The starting design is a helical minibinder of 63 residues that rests against its target, the terminase small subunit from Bdelloidea. All structures and binding outcomes described here are computed predictions, and none comes from an experiment.

Target sequence: MTDNTRRMISEWLHQVKYNHVGETKRKFYADLCHAKAVIKVAAADSKVSEQTRQWVIGYSAAMGAPEEVLDLTEKYKPLVEDGTVPFHSKSGLDHARYGQLWLFYDGFRAAIGGEELSPEKTTAIYAQAKKMIIDEEKIKQIEEIVDKEEKLRKRRLELLFPNGVGTAIREVAAEK

Starting design: MDPKLQKVIDLINMIIEAVQDYDAHAKDGGDNNPQDLEEILEYIDDLTPDLAEAIADYIEANQ

A model of the two together, with the target as the first chain:
Amino acid sequence: MTDNTRRMISEWLHQVKYNHVGETKRKFYADLCHAKAVIKVAAADSKVSEQTRQWVIGYSAAMGAPEEVLDLTEKYKPLVEDGTVPFHSKSGLDHARYGQLWLFYDGFRAAIGGEELSPEKTTAIYAQAKKMIIDEEKIKQIEEIVDKEEKLRKRRLELLFPNGVGTAIREVAAEK
Amino acid sequence: MDPKLQKVIDLINMIIEAVQDYDAHAKDGGDNNPQDLEEILEYIDDLTPDLAEAIADYIEANQ
């Protein structure tokens, strides 16, 4: 993927998902630290599915992370399973954009990844937030938002593609 | 666990993971991108004074 293409995708995604116009480029290690942190939250019960890892890699790529970050993220093995998420405010990371609440939103999204979020994993994510001294009420609001977004996403897909988007694509191709 | 001790442990773990990131990136051809390796070293350097302060705080609280 060219640097220009990567920039265009990142700018589009920041605009459509976060209403952000302006600079989107981050330092190599800021991208890697965020990806590792998201995986660690989603793996709070010491389990990380292939779907979760693919979610983090795909999202990092769309946000403009260089290929080296994606490769290192694929290989990442959390050092301390019950330890704190590697997250630091002085490392040149722009935590104003990706603060701890954002981290947990991405963590819930990655944990869902294409499967339902189990009560066991939910409990583990809350325990991780407590270790990080994050307001539990804020984490509850994030979980509720994610749940509502998933319900709306599923309803939209049911309306637009009742037989799945793959079937719709094949039907169009067959008509040509 | 004592929050001051937990902060010391957290900073140590962050440094350990950064050292592991350095080693992994260097082995994956990161030597061709010395700026990336420098970013990791800067991260570690930034953590060092924070760790020293966290240790001092923990020691002071346990006198």

The binder's Asp21, on helix 1, and its Ile40 and Tyr43, on helix 2, all lean on target Tyr29. Each round is compared with the baseline, the best design so far, and its substitutions are carried forward only if they improve on it.

In round 1, Met14Tyr likely makes the design a looser binder. Met14, on helix 1, has no lasting contact with the target, and with tyrosine there the binder cannot be placed reliably, so the contacts offer no explanation.

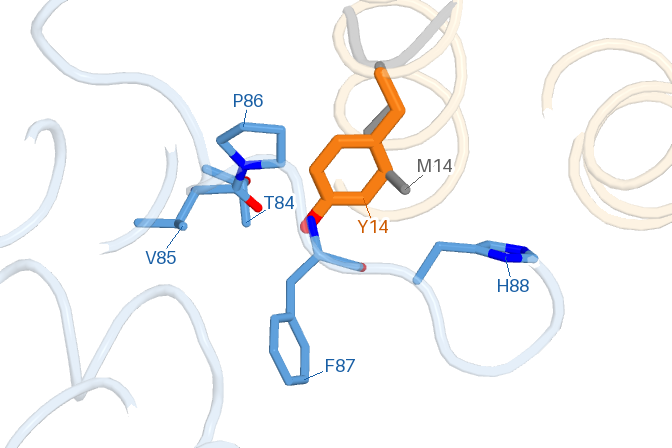
Met14Tyr overlaid on the baseline pose near target Thr84 to His88, with the old side chain gray, the new one orange and target residues blue. Only one of the repeated predictions is pictured each time, with dashes for its possible hydrogen bonds; only those that persist from model to model count as bonds in the text.

If Glu17Tyr goes ahead in round 2, the baseline is expected to remain the better binder. This helix 1 glutamate has no regular partner, and the variant's position on the target is uncertain, leaving the cause open.

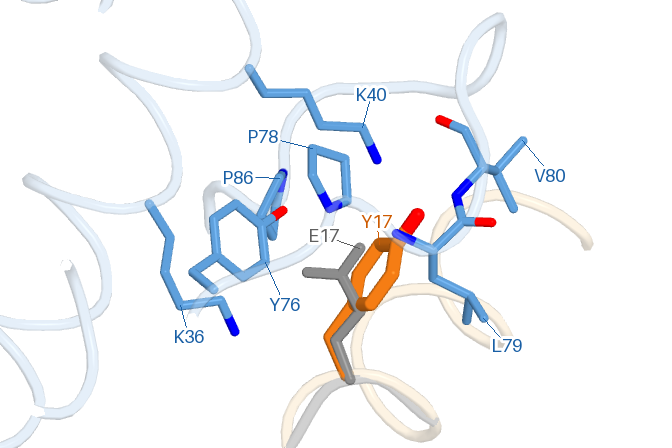
Glu17Tyr overlaid on the baseline pose, with target residues including Lys36, Lys40 and Tyr76.

Round 3 pairs Ala24Leu with Glu39Lys, and the predicted consequence is greatly weakened binding. Ala24 on helix 1 makes no consistent contact, while Glu39 on helix 2 only grazes target Tyr29. No dependable complex emerges, and either the added bulk or the charge reversal could be responsible.

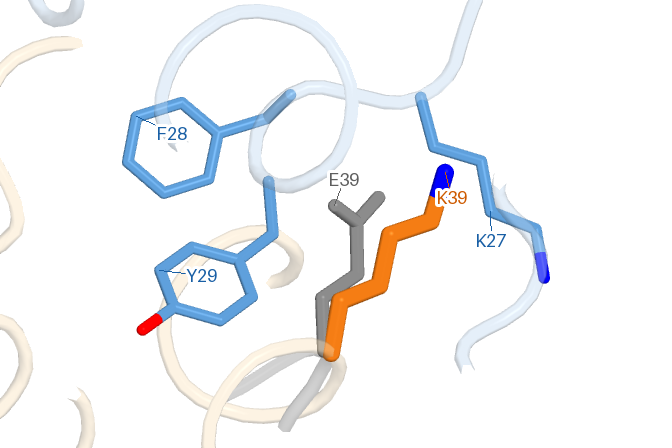
Glu39Lys overlaid on the baseline pose beside target Lys27, Phe28 and Tyr29.

Round 4, Leu47Phe, probably gives a worse binder. Leu47 on helix 2 does not consistently reach the target, and the aromatic variant has no clear placement from which to read a reason.

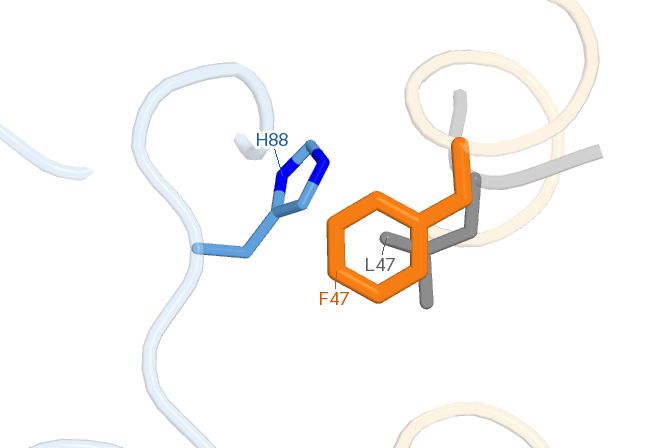
Leu47Phe overlaid on the baseline pose near target His88.

In round 5, Tyr43His and Asp46Gly, both on helix 2, likely make the binder much looser. Tyr43 lies against target Tyr29, Asp46 has no stable partner, and the variant docks unconvincingly. A smaller ring may give up packing and glycine may loosen the helix, but these effects cannot be separated.

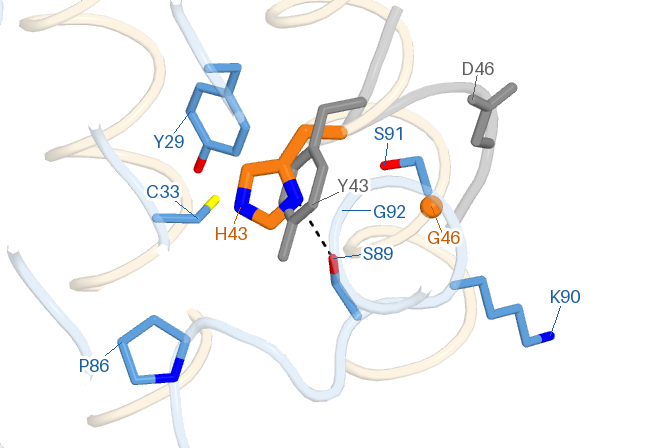
Tyr43His and Asp46Gly, with target residues including Tyr29, Cys33 and Lys90.

If the same positions take Tyr43Lys and Asp46Trp in round 6, the baseline is again predicted to bind better. The variant's placement is likewise unresolved. Both pairs remove the tyrosine that meets target Tyr29, which suggests that this ring matters, although neither tests it alone.

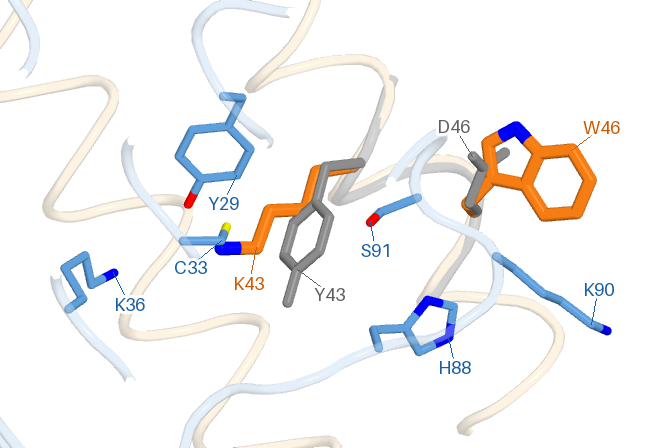
Tyr43Lys and Asp46Trp overlaid on the baseline pose, with target residues including Tyr29, Cys33, His88 and Lys90.

Round 7 combines Asp31Arg with Asp36Ile, and the computed consequence is strengthened binding. Neither aspartate holds a steady contact. Now Arg31, in the binder's loop, forms a salt bridge with target Asp71, and Ile36 on helix 2 nestles against target Phe28 and Glu68. The binder shifts, bringing its Asn33 to target Glu68, its Gln35 to target Phe28, and its Asp28 near the like charge of target Asp71. Shedding two negative charges beside an acidic surface plausibly helps, as may the new packing. Both substitutions enter the baseline.

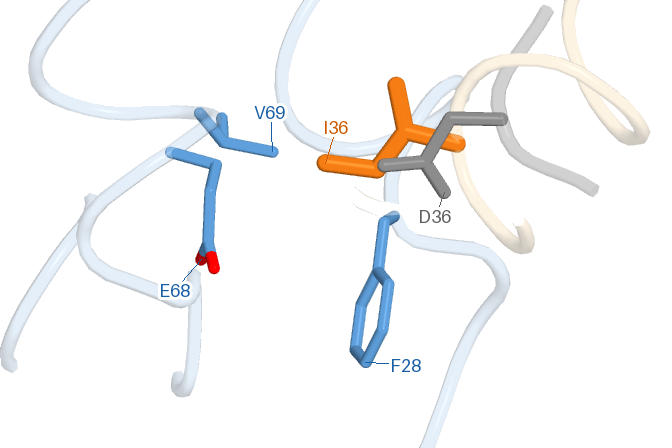
Asp36Ile beside target Phe28, Glu68 and Val69.

Round 8, Arg31Gly, probably yields a worse binder. The salt bridge to target Asp71 disappears and binder His25 leaves target Leu72, although binder Asp10 gains contact with target Val85. This suggests that the arginine contributes, though glycine may also make the loop too flexible.

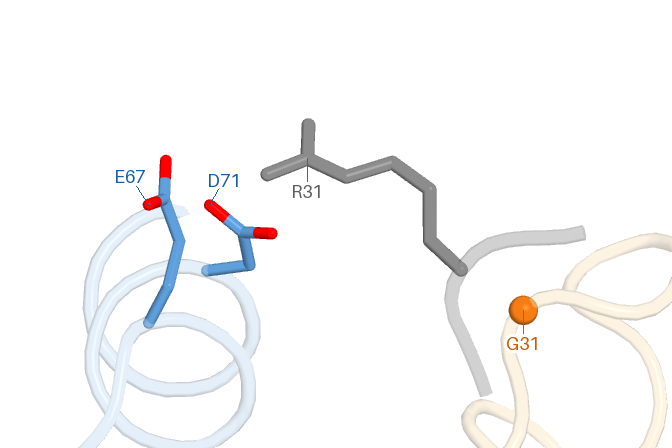
Arg31Gly near target Glu67 and Asp71.

In round 9, Gln35His likely loosens binding a great deal. Gln35 on helix 2 rests on target Phe28, whereas the histidine variant finds no trustworthy arrangement. A rigid ring may fit poorly where a flexible amide side chain can adapt.

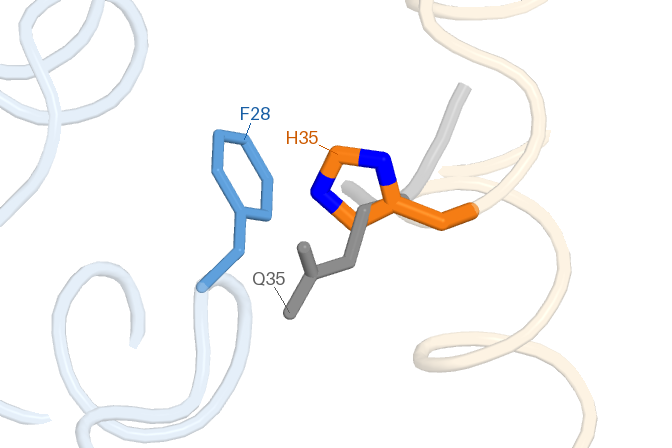
Gln35His beside target Phe28.

If His25Leu goes ahead in round 10, the baseline is predicted to be outperformed. At this helix 1 position, both side chains touch target Glu68 and Leu72. With the partners unchanged, the gain may come from a better nonpolar match to that leucine and to the carbon stem of the glutamate. Leu25 is carried forward.

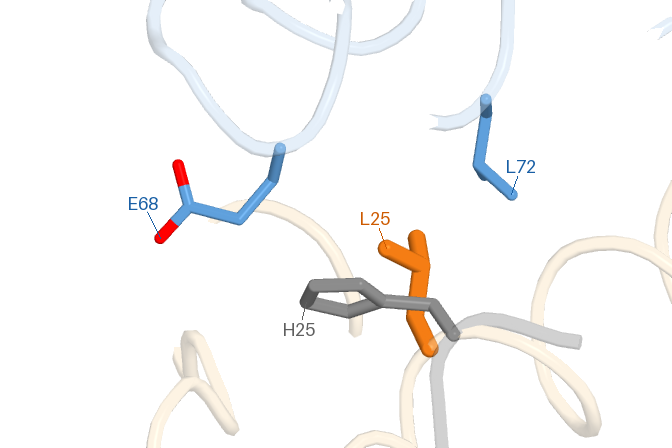
His25Leu beside target Glu68 and Leu72.

In round 11, the predicted consequence of Asp21Asn is weakened binding. Both residues contact target Tyr29 and hydrogen-bond to it, but the salt bridge to target Lys36 becomes an ordinary hydrogen bond, and binder Glu17 loses its packing against that lysine. Since the shape hardly changes, the negative charge appears to be what counts.

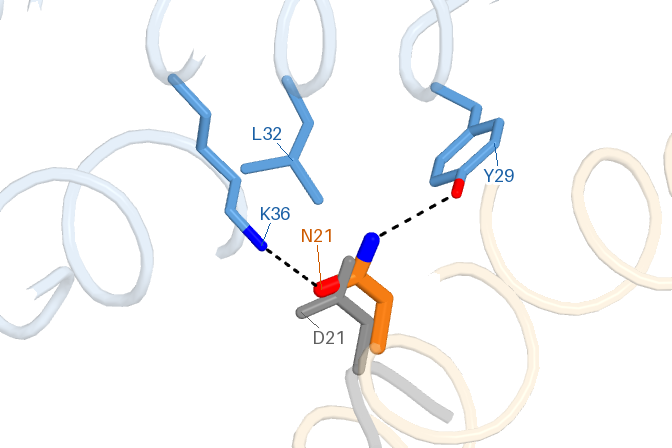
Asp21Asn with target Tyr29, Leu32 and Lys36.

Round 12, Asp28Arg, probably produces a far better binder. Asp28 on helix 1 holds a negative charge close to target Asp71. Arginine instead forms a salt bridge with that residue and lies along both it and target Glu68, so turning repulsion into attraction is the likely explanation. Elsewhere, binder Met14 trades target His88 for Phe87, and binder Arg31 pairs with target Asp3, though near the positive charge of target Arg6. Arg28 joins the baseline.

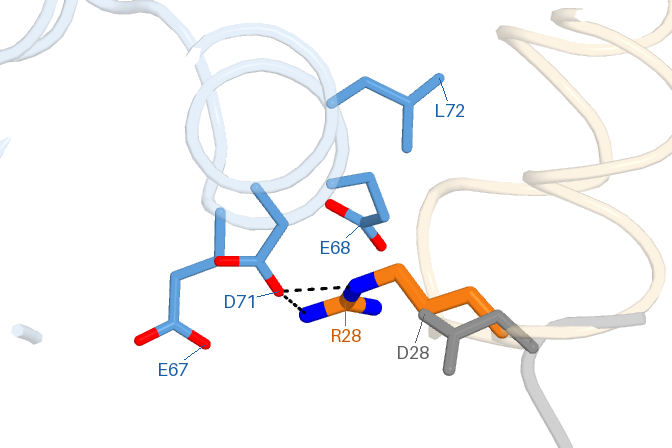
Asp28Arg with target Glu67, Glu68, Asp71 and Leu72.

In round 13, Met14Tyr with Leu25Tyr likely makes a much looser binder. Position 14 moves from target Phe87 to Thr84 and Val85, while Tyr25 keeps target Glu68 and Leu72. The binder shifts, costing Arg28 its packing and Arg31 its salt bridge to target Asp3. The larger rings may push the interface out of register, but neither can be blamed alone.

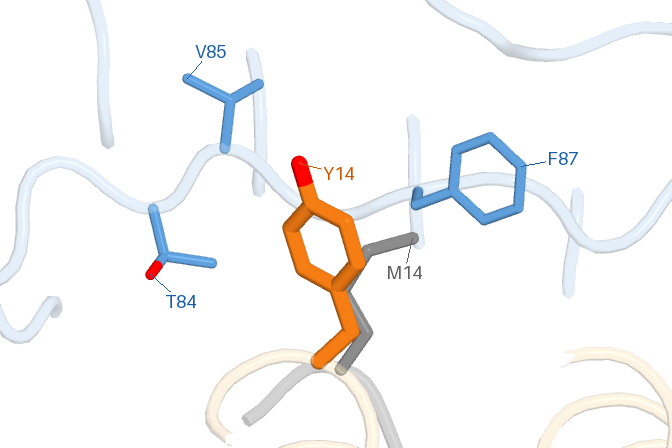
Met14Tyr with target Thr84, Val85 and Phe87.

If Arg31Asn is made in round 14, the baseline is expected to stay the better binder. Asparagine escapes the repulsion from target Arg6 but gives up the salt bridge to target Asp3 and a backbone hydrogen bond to target Glu68. Next door, binder Asn32 loses its hydrogen bonds to that glutamate and its contact with target Phe28, so the arginine may help hold this whole stretch in place.

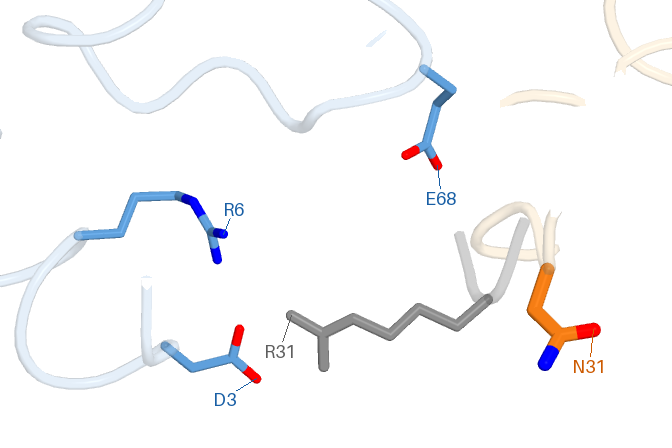
Arg31Asn with target Asp3, Arg6 and Glu68.

Round 15 brings Arg31Trp and Leu47Val, with weakened binding as the modelled consequence. Tryptophan merely brushes target Glu68 and cannot replace the salt bridge. Leu47, which in this baseline reaches target Lys90, gives way to a shorter valine with no regular contact. Either loss could account for the result.

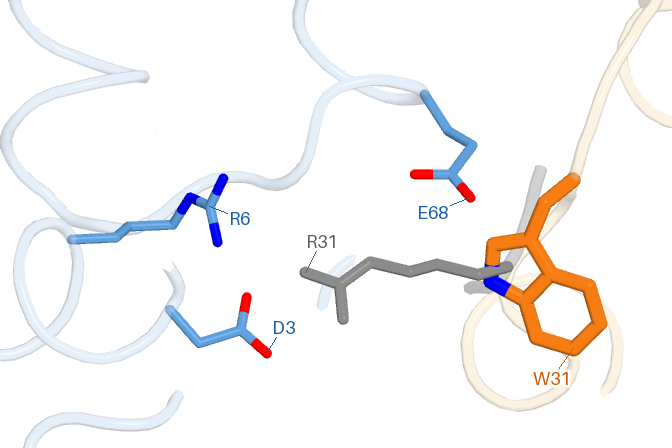
Arg31Trp with target Asp3, Arg6 and Glu68.

Round 16, Asn13Val with Glu39Ser, probably gives a worse binder. Position 13 on helix 1 has no steady partner before or after. Glu39 lies against target Lys27 and hydrogen-bonds to the backbone of target Phe28 and Tyr29, while serine keeps only the bond to Tyr29. Its shorter reach is a plausible cause, though the valine may share the blame.

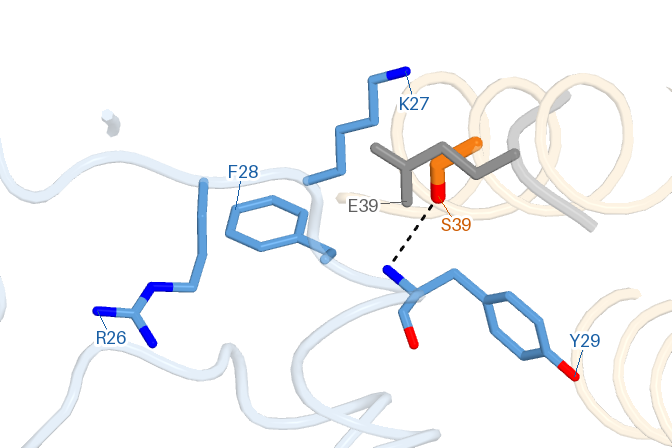
Glu39Ser with target Arg26, Lys27, Phe28 and Tyr29.

The best design of the series is the round 12 baseline, which carries His25Leu, Asp28Arg, Asp31Arg and Asp36Ile and is predicted to bind far better than the start.

Final design: MDPKLQKVIDLINMIIEAVQDYDALAKRGGRNNPQILEEILEYIDDLTPDLAEAIADYIEANQ

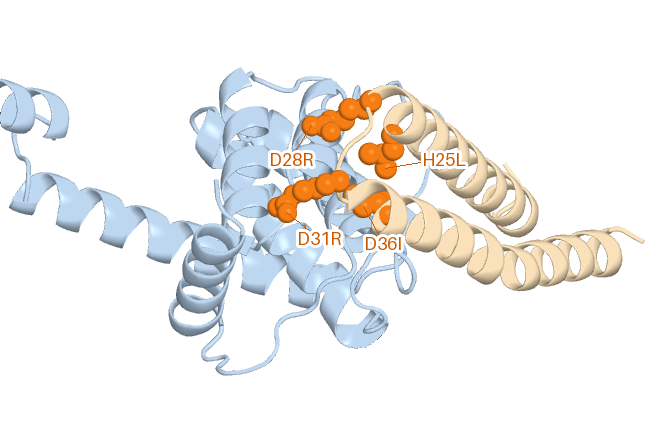
The final complex, with the target pale blue, the binder pale orange and the side chains that differ from the start as orange spheres.

Against this target, the predictions favor a binder that matches charge patch by patch. Arginines at binder positions 28 and 31 suit target Asp71 and Asp3. Acidic side chains belong opposite the lysines, with binder Glu17 and Asp21 facing target Lys36 and binder Asp50 facing target Lys90, although position 50 is never varied.

They also favor close packing around the target's aromatic and nonpolar residues. That means binder Ala24 and Leu25 on target Leu72, binder Gln35 and Ile36 on target Phe28, and binder Ile40 and Tyr43 on target Tyr29, with the binder's Met14 reaching target Phe87 and its Leu47 target Lys90. Hydrogen bonds from binder Asn32 to target Glu68, and from binder Glu39 to the target backbone, complete the modelled interface.

The predictions argue against a negative charge at binder position 28, a neutral residue at 21 or 31, and histidine at 35. Replacing Tyr43 or Glu39 also looks unfavorable, as does tyrosine at 25, though that evidence comes only from paired substitutions. Bulk alone is a poor guide, since every variant that adds a tyrosine, phenylalanine or tryptophan is predicted to bind less well than its baseline.